Mutations in a nanobody designed against bacterial ribosomal protein bL21

The starting design was a 121-residue nanobody modelled against bacterial large ribosomal subunit protein bL21.

Target sequence: MYAICNLKGHQVKVRPDETIKVQYRGDTKPGDIIVLDDILLLHNGKELKIGKPTVSAKVHAKVVEHGRDPKVIVFRKKKRTEYKKHKGHKQWFTLLHIEKIEAN

Starting nanobody sequence: QVQLQESGGGLVQAGGSLRLSCAASGTSSTLDIFGWYRQAPGKEREFVAAIADDDVTSYADSVKGRFTISRDNAKNTVYLQMNSLKPEDTAVYYCAVFHEGESPFEVNLYWGQGTQVTVSS

Predicted starting complex, target first:
């Protein structure tokens, strides 16, 4: 069983009991349960349901943690020339544990 | 970069048959979920058929028993066999793919350019 969900303009594939990495959800904290209801597609093992535009289903996800991707730093060896420091771009993410996919 | 190219459309008499092809590159026909959609003039794009990575299929009620989606893994190509065609089947037919991105959880939806099917009475 899996679903494809739309999350803030990004599509993610989810299965029960998986932990997924998604775009940062700063309005949540570890332990929170969120419900994803923008379901584009559901495969229940025997049947494939396609949304028109969405499938009548809900995904229950538990916020595990928030984190940051490693900062990307470009080092330039200095000689007798001017230094340029390339600042990394930190990307925040949220880990969600998929508790349940509920088909209605 | 995923690219989808439809072919096989054309003009056909009612009751006739056509086979549409969707050649895929930058993806695999066996790893992704493929679908066919259609859009008639003045109407919204509507679902026709889909095939999942495990070959489970889904069809719109209007085409069940007449249309068959399939794939050929050696050619990385998805097909739509359309039998017993009706004037109501006249539309531009689009191939689509739900393609896994760089992350195993990320999915992207890509569309082909479309192929015209015209069914005359």
């Amino acid at each position: 069983m899996y679903a494809i969900c739309n999350l803030k303009g990004h599509q993610v594939k989810v299965r029960p009991d998986e932990t997924i990495k998604v775009q940062y959800r700063g309005d949540t904290k570890p332990g929170d349960i969120i419900v994803l209801d923008d379901i584009l597609l559901l495969h229940n093992g025997k049947e494939l349901k396609i949304g028109k535009p969405t499938v009548s289903a809900k995904v229950h996800a538990k916020v595990v943690e928030h984190g940051r991707d490693p900062k990307v730093i470009v080092f330039r060896k200095k000689k007798r020339t001017e230094y340029k420091k390339h600042k990394g771009h930190k990307q925040w993410f949220t880990l969600l544990h998929i508790e349940k996919i509920e088909a209605n | 970069q995923v690219q989808l190219q439809e072919s096989g459309g054309g003009l056909v008499q009612a009751g006739g048959s056509l086979r549409l092809s969707c050649a895929a590159s930058g993806t695999s026909s066996t790893l992704d979920i493929f679908g066919w959609y259609r859009q008639a003039p003045g109407k919204e794009r509507e679902f026709v058929a889909a095939i999942a990575d495990d070959d489970v299929t889904s069809y719109a009620d209007s085409v069940k028993g007449r249309f068959t989606i399939s794939r050929d893994n050696a050619k990385n190509t998805v097909y739509l066999q359309m039998n017993s065609l009706k004037p109501e089947d006249t539309a531009v037919y689009y191939c689509a793919v739900f393609h896994e991105g760089e992350s195993p959880f990320e999915v992207n939806l890509y569309w082909g350019q479309g192929t015209q099917v015209t069914v005359s009475s």

Residues are numbered sequentially along each chain, not by an antibody scheme. The nanobody lay across the target's strands. Its CDR3 formed backbone hydrogen bonds with target Gln11 and Lys13, CDR1 met target Tyr2 and Leu41, and CDR2 and the framework covered target His43, Leu48 and Ile50. All structures and effects described here are computed predictions, untested by experiment.

1. The first mutant combined E106L and L109T in CDR3, where both original residues only grazed target Gln11. The pair was predicted to boost binding and became the current lead. Thr109 hydrogen-bonded to Gln11, while Leu106 lightly brushed target His10, Gln11 and Val12. A hydroxyl beside the glutamine amide plausibly helped, although the mutations were not separated.

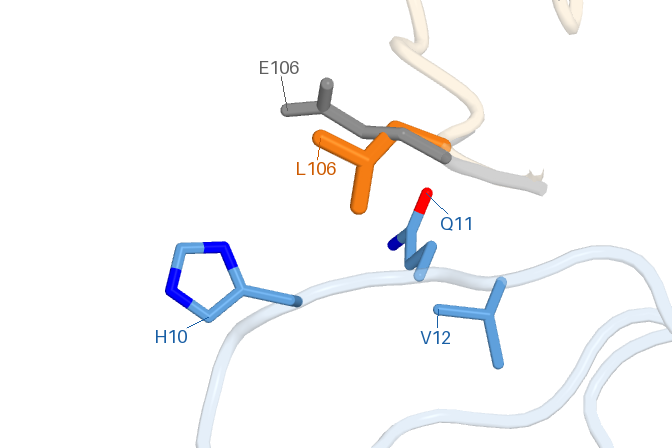
E106L near target His10, Gln11 and Val12, with the old side chain gray, the new one orange and target residues blue. Throughout, dashed lines are the polar contacts of just the one model drawn; some don't hold up in repeat predictions, and the text doesn't count them.

2. F105N replaced a CDR3 phenylalanine that rested against target Glu18 and Ile20 and shared a backbone hydrogen bond with target Lys13. Predicted binding was boosted, and this mutant became the current lead. Asn105 kept the backbone bond and the Ile20 contact, adding hydrogen bonds to Glu18 and the Lys13 backbone. A small amide probably suited these polar partners better than an aromatic ring did.

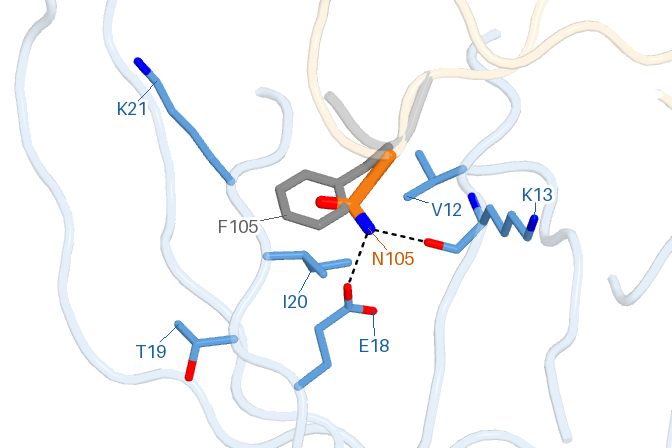
F105N among target Lys13, Glu18 and Ile20.

3. E100L and N105E altered the CDR3 glutamate salt-bridged to target Lys13 and the asparagine bonded to Lys13 and target Glu18. Together they were predicted to diminish binding sharply. Leu100 touched Lys13 without pairing with its charge, and Glu105 lost the asparagine's side-chain hydrogen bonds. Placing a carboxylate near Glu18 may have added repulsion.

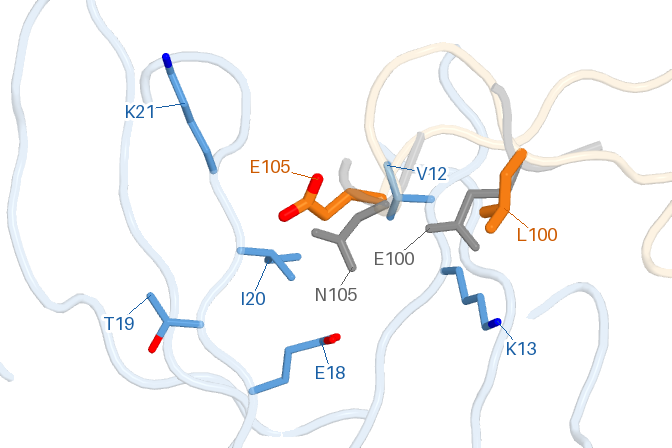
N105E and E100L near target Lys13, Glu18 and Ile20.

4. E102P changed a CDR3 residue with no steady target contact. Predicted binding was essentially unchanged, and the current lead was kept. Pro102 also stayed clear of the target, suggesting that this part of the loop needed no charge and tolerated a more rigid backbone.

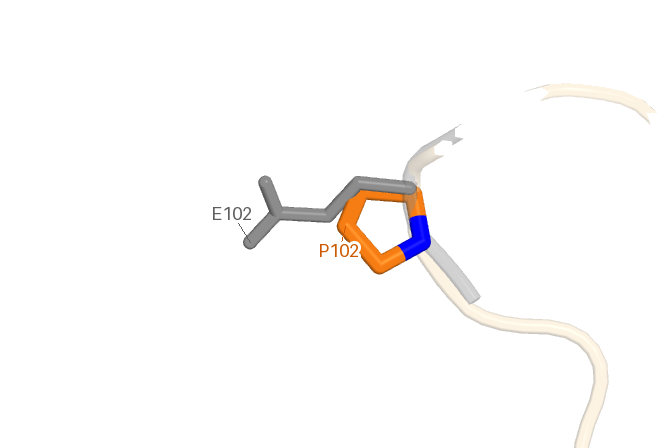
E102P, with no target residue close enough to be drawn.

5. S58A was paired with F98W. Ser58 in CDR2 touched target Leu48 and hydrogen-bonded to its backbone, while Phe98 in CDR3 contacted target Leu41. The mutant was predicted to bind about as well as the current lead and was not adopted. Ala58 kept only the packing, and the larger Trp98 reached target Ile4 as well as Leu41. The changes may have offset each other, or both mattered little.

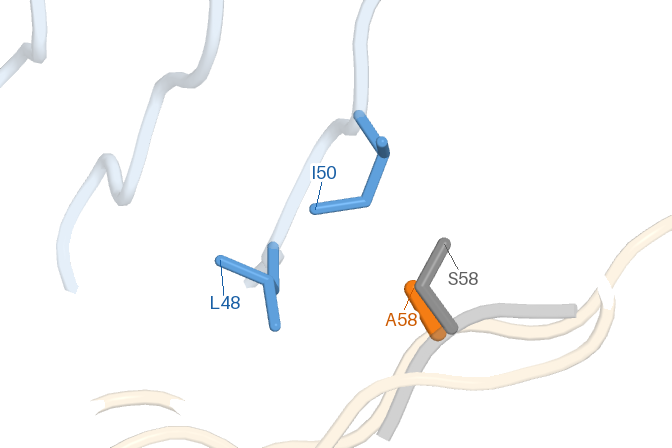
S58A beside target Leu48 and Ile50.

6. D53Y and V107L came next. Asp53 in CDR2 by now only skimmed target Tyr2, whereas Val107 in CDR3 nestled against target Ile4, Gln11 and Lys13, with a backbone bond to Gln11. The combination was predicted to diminish binding. Tyr53 leaned against Tyr2 and Leu107 kept the valine's contacts, but nanobody Phe98 lost target Leu41. Extra bulk may have disturbed the fit, though the contacts gave no clear explanation.

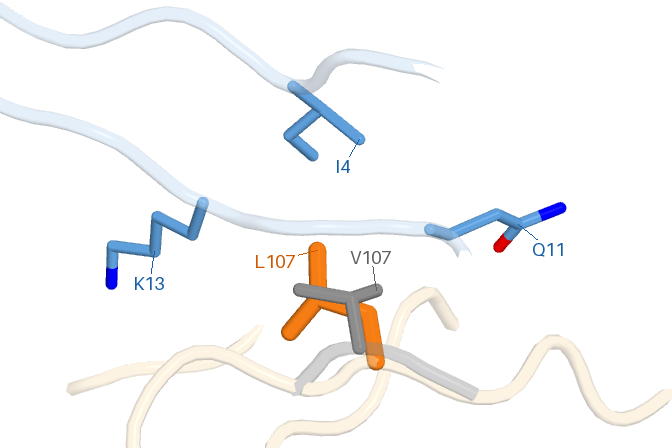
V107L against target Ile4, Gln11 and Lys13.

7. I33R replaced the CDR1 isoleucine lying against target Tyr2 and Leu41. This single mutation was predicted to diminish binding greatly. Arg33 hydrogen-bonded to Tyr2 and reached target Ile4, but both it and nanobody Phe98 lost contact with Leu41. The new bond probably could not repay the cost of putting a long, charged side chain on a hydrophobic patch.

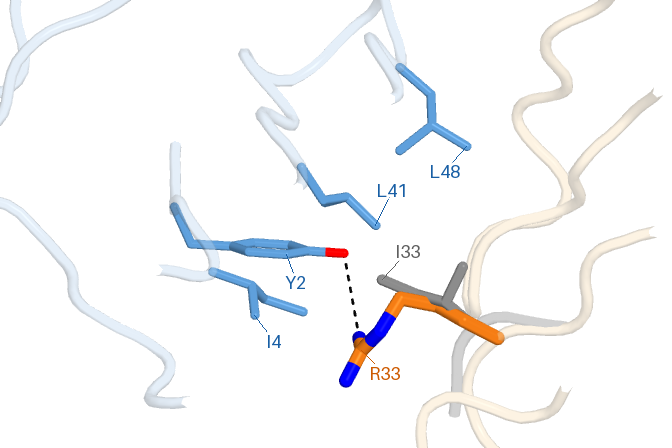
I33R among target Tyr2, Ile4, Leu41 and Leu48.

8. N105L and L106F changed the asparagine bonded to target Lys13 and Glu18 and its neighbour, which scarcely reached target His10 and Gln11. The prediction was for diminished binding. Leu105 contacted target Val12, Ile20 and Lys21, and Phe106 settled against His10 and Val12. This broader packing apparently did not replace the asparagine's side-chain hydrogen bonds.

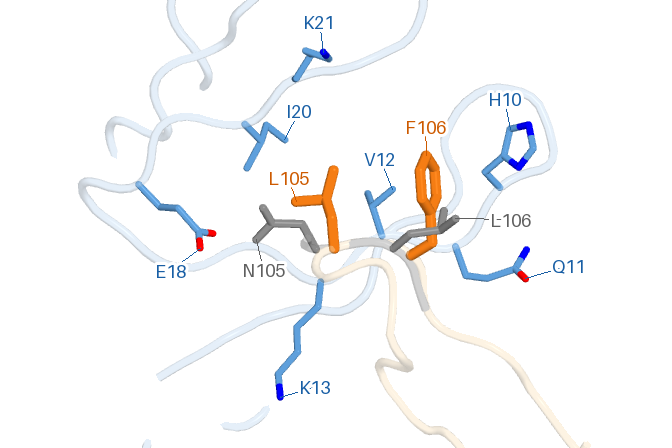
N105L and L106F near target His10, Val12, Lys13, Glu18, Ile20 and Lys21.

9. L31I and I33V both lay in CDR1, where Leu31 had no steady target contact and Ile33 touched target Tyr2 and Leu41. They were predicted to boost binding, and the mutant became the current lead. Ile31 remained away from the target, and Val33 kept only Leu41. Elsewhere in the nanobody, Asp32 gained a salt bridge to target Lys13 and Glu100 packed against that lysine, while Phe98 lost Leu41. A small repositioning of CDR1 may have favored the charge pairing, but neither mutation could be credited alone.

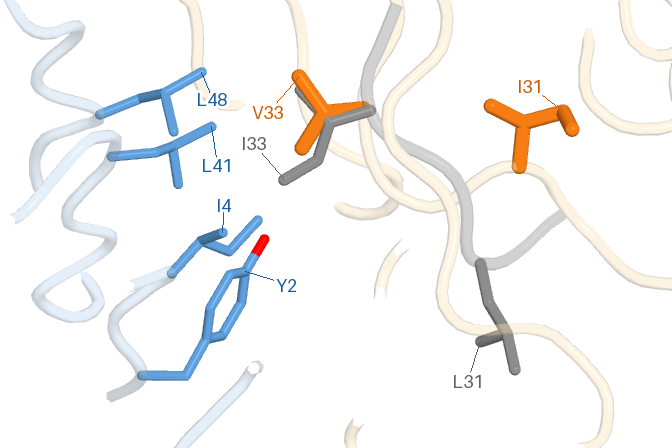
I33V and L31I with target Tyr2, Ile4, Leu41 and Leu48.

10. E100L was combined with L106E, which restored the starting residue at 106. Glu100 was salt-bridged to target Lys13, and Leu106 lay at the fringe of target His10 and Gln11. Binding was predicted to diminish. Leu100 retained only packing with Lys13, and Glu106 just brushed Gln11. The lost salt bridge was a likely cause, consistent with mutant 3, although the reversion may have contributed.

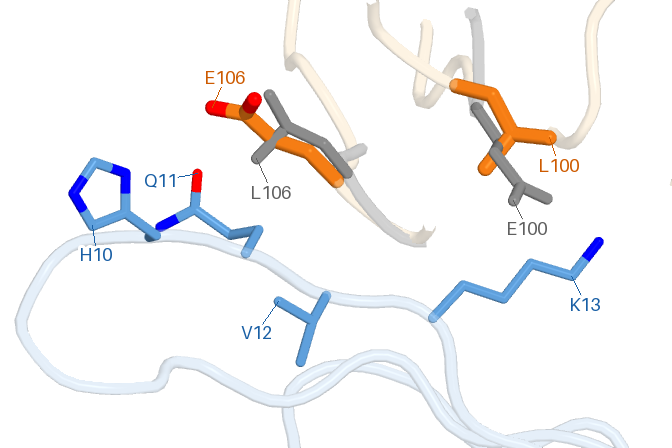
E100L and L106E near target His10, Gln11, Val12 and Lys13.

11. S58A and F98W were applied again, now to a lead in which Ser58 still bonded to the target Leu48 backbone but Phe98 had no steady target contact. Predicted binding hardly moved, and the current lead stayed. Ala58 gave up the hydrogen bond, while Trp98 reached target Ile4 and Leu41. Nanobody Thr109 bonded to target Gln11, but Glu100 lost its packing against target Lys13, so gains and losses may have balanced.

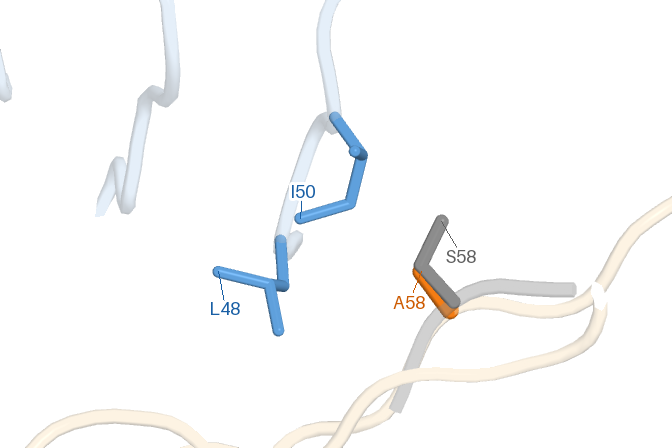
S58A next to target Leu48 and Ile50.

12. I51R and N105S replaced a CDR2 residue in marginal contact with target Leu48 and the asparagine bonded to target Lys13 and Glu18. This mutant was predicted to diminish binding severely. Arg51 gained no contacts, and Ser105 kept only the backbone bond to Lys13 and contact with target Ile20. Serine was probably too short to bridge the asparagine's partners, and arginine may also have unsettled CDR2.

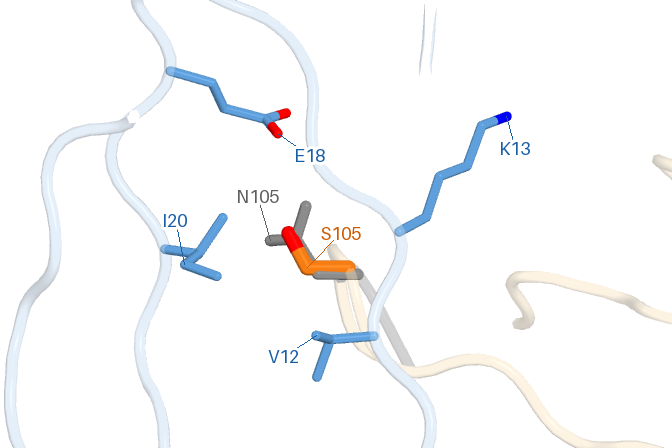
N105S near target Val12, Lys13, Glu18 and Ile20.

13. S58A, at the serine bonded to the target Leu48 backbone, was joined by S103Y, at a CDR3 position without steady target contact. No appreciable change in binding was predicted, and neither mutation was kept. Ala58 still touched Leu48, and Tyr103 found no partner. With no new contact to compensate, the serine's hydrogen bond appeared dispensable.

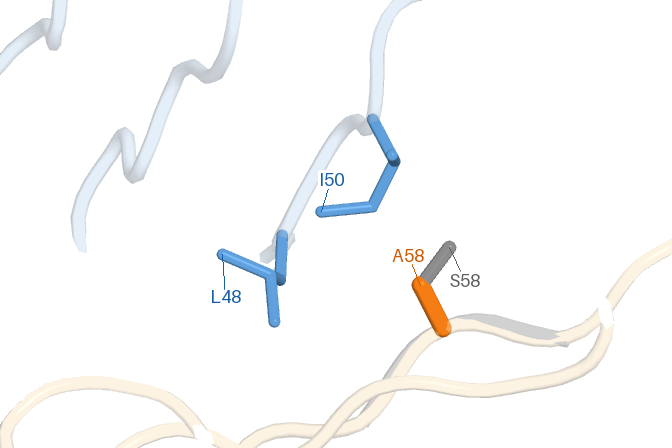
S58A alongside target Leu48 and Ile50.

14. V33P and V56P put prolines in CDR1 and CDR2, where Val33 touched target Leu41 and Val56 touched target His43, Glu47 and Leu48. The pair was predicted to diminish binding. Pro33 kept Leu41, and Pro56 exchanged Leu48 for target Lys46. Despite added packing elsewhere, nanobody Asp32 lost its salt bridge to target Lys13 and Glu100 its packing there, perhaps because the prolines reshaped the loops.

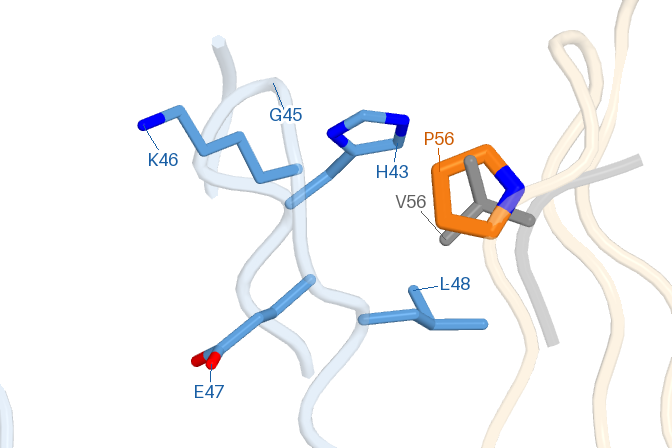
V56P near target His43, Lys46, Glu47 and Leu48.

15. V56T and V107A altered the valine against target His43, Glu47 and Leu48 and the valine against target Ile4, Gln11 and Lys13. Predicted binding stayed about level, leaving the current lead in place. Thr56 kept its packing and added a hydrogen bond to His43. Ala107 lost Lys13 but retained Ile4 and the backbone bond to Gln11. New contacts at 56 and elsewhere may have offset the smaller side chain.

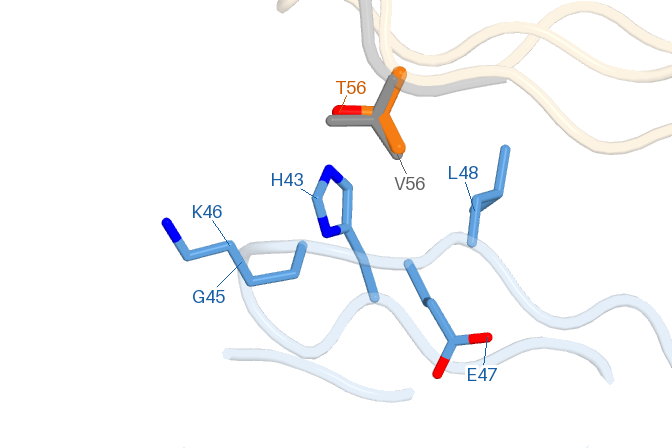
V56T near target His43, Glu47 and Leu48.

16. D54Q and N105H replaced the CDR2 aspartate hydrogen-bonded to target His43 and the asparagine bonded to target Lys13 and Glu18. Together they were predicted to diminish binding. Gln54 left His43 and only grazed target Gly45, while His105 kept its bonds to the Lys13 backbone but lost Glu18. Either loss could explain the decline, which new bonds from nanobody Asp53 to target Tyr2 and His43 did not prevent.

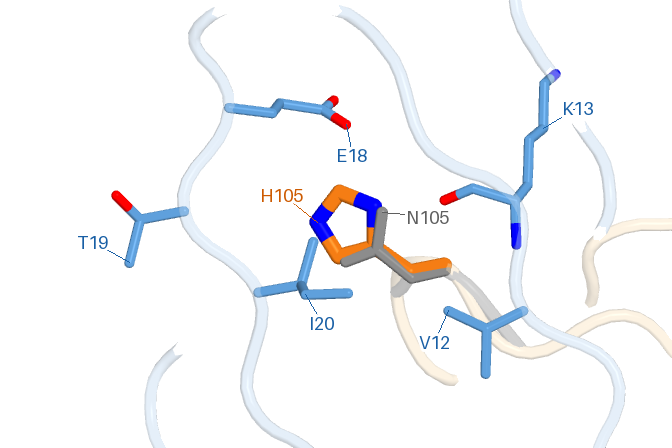
N105H among target Lys13, Glu18 and Ile20.

The best design overall was mutant 9, carrying L31I, I33V, F105N, E106L and L109T. Its interface was modelled with confidence, and it was predicted to bind far better than the starting design.

Final nanobody sequence: QVQLQESGGGLVQAGGSLRLSCAASGTSSTIDVFGWYRQAPGKEREFVAAIADDDVTSYADSVKGRFTISRDNAKNTVYLQMNSLKPEDTAVYYCAVFHEGESPNLVNTYWGQGTQVTVSS

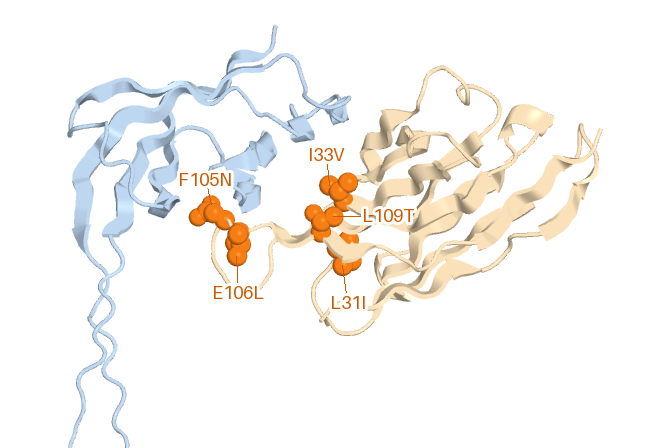
The final complex, with the target pale blue, the nanobody pale orange and side chains that differ from the start as orange spheres.

The predictions favored a nanobody whose CDR3 backbone paired with target Gln11 and Lys13 through positions 107 and 105, with acidic Asp32 and Glu100 engaging the lysine's charge. Asparagine was preferred at 105, the only residue tried there that hydrogen-bonded to target Glu18. It outperformed phenylalanine directly, and every mutant replacing it fared worse, though each carried a second mutation.

Compact nonpolar side chains suited position 33, against target Leu41, and position 107, against target Ile4. On the other side of the interface, nanobody Asp54 bonded to target His43, valine or threonine fitted at 56, and Phe47 and Ala50 covered target Ile50. Nanobody positions 58, 98, 102 and 103 appeared tolerant of the changes tried. The predictions argued against arginine at 33, paired prolines at 33 and 56, removal of the charge at 100, and trading the hydrogen bonds at 105 for hydrophobic bulk.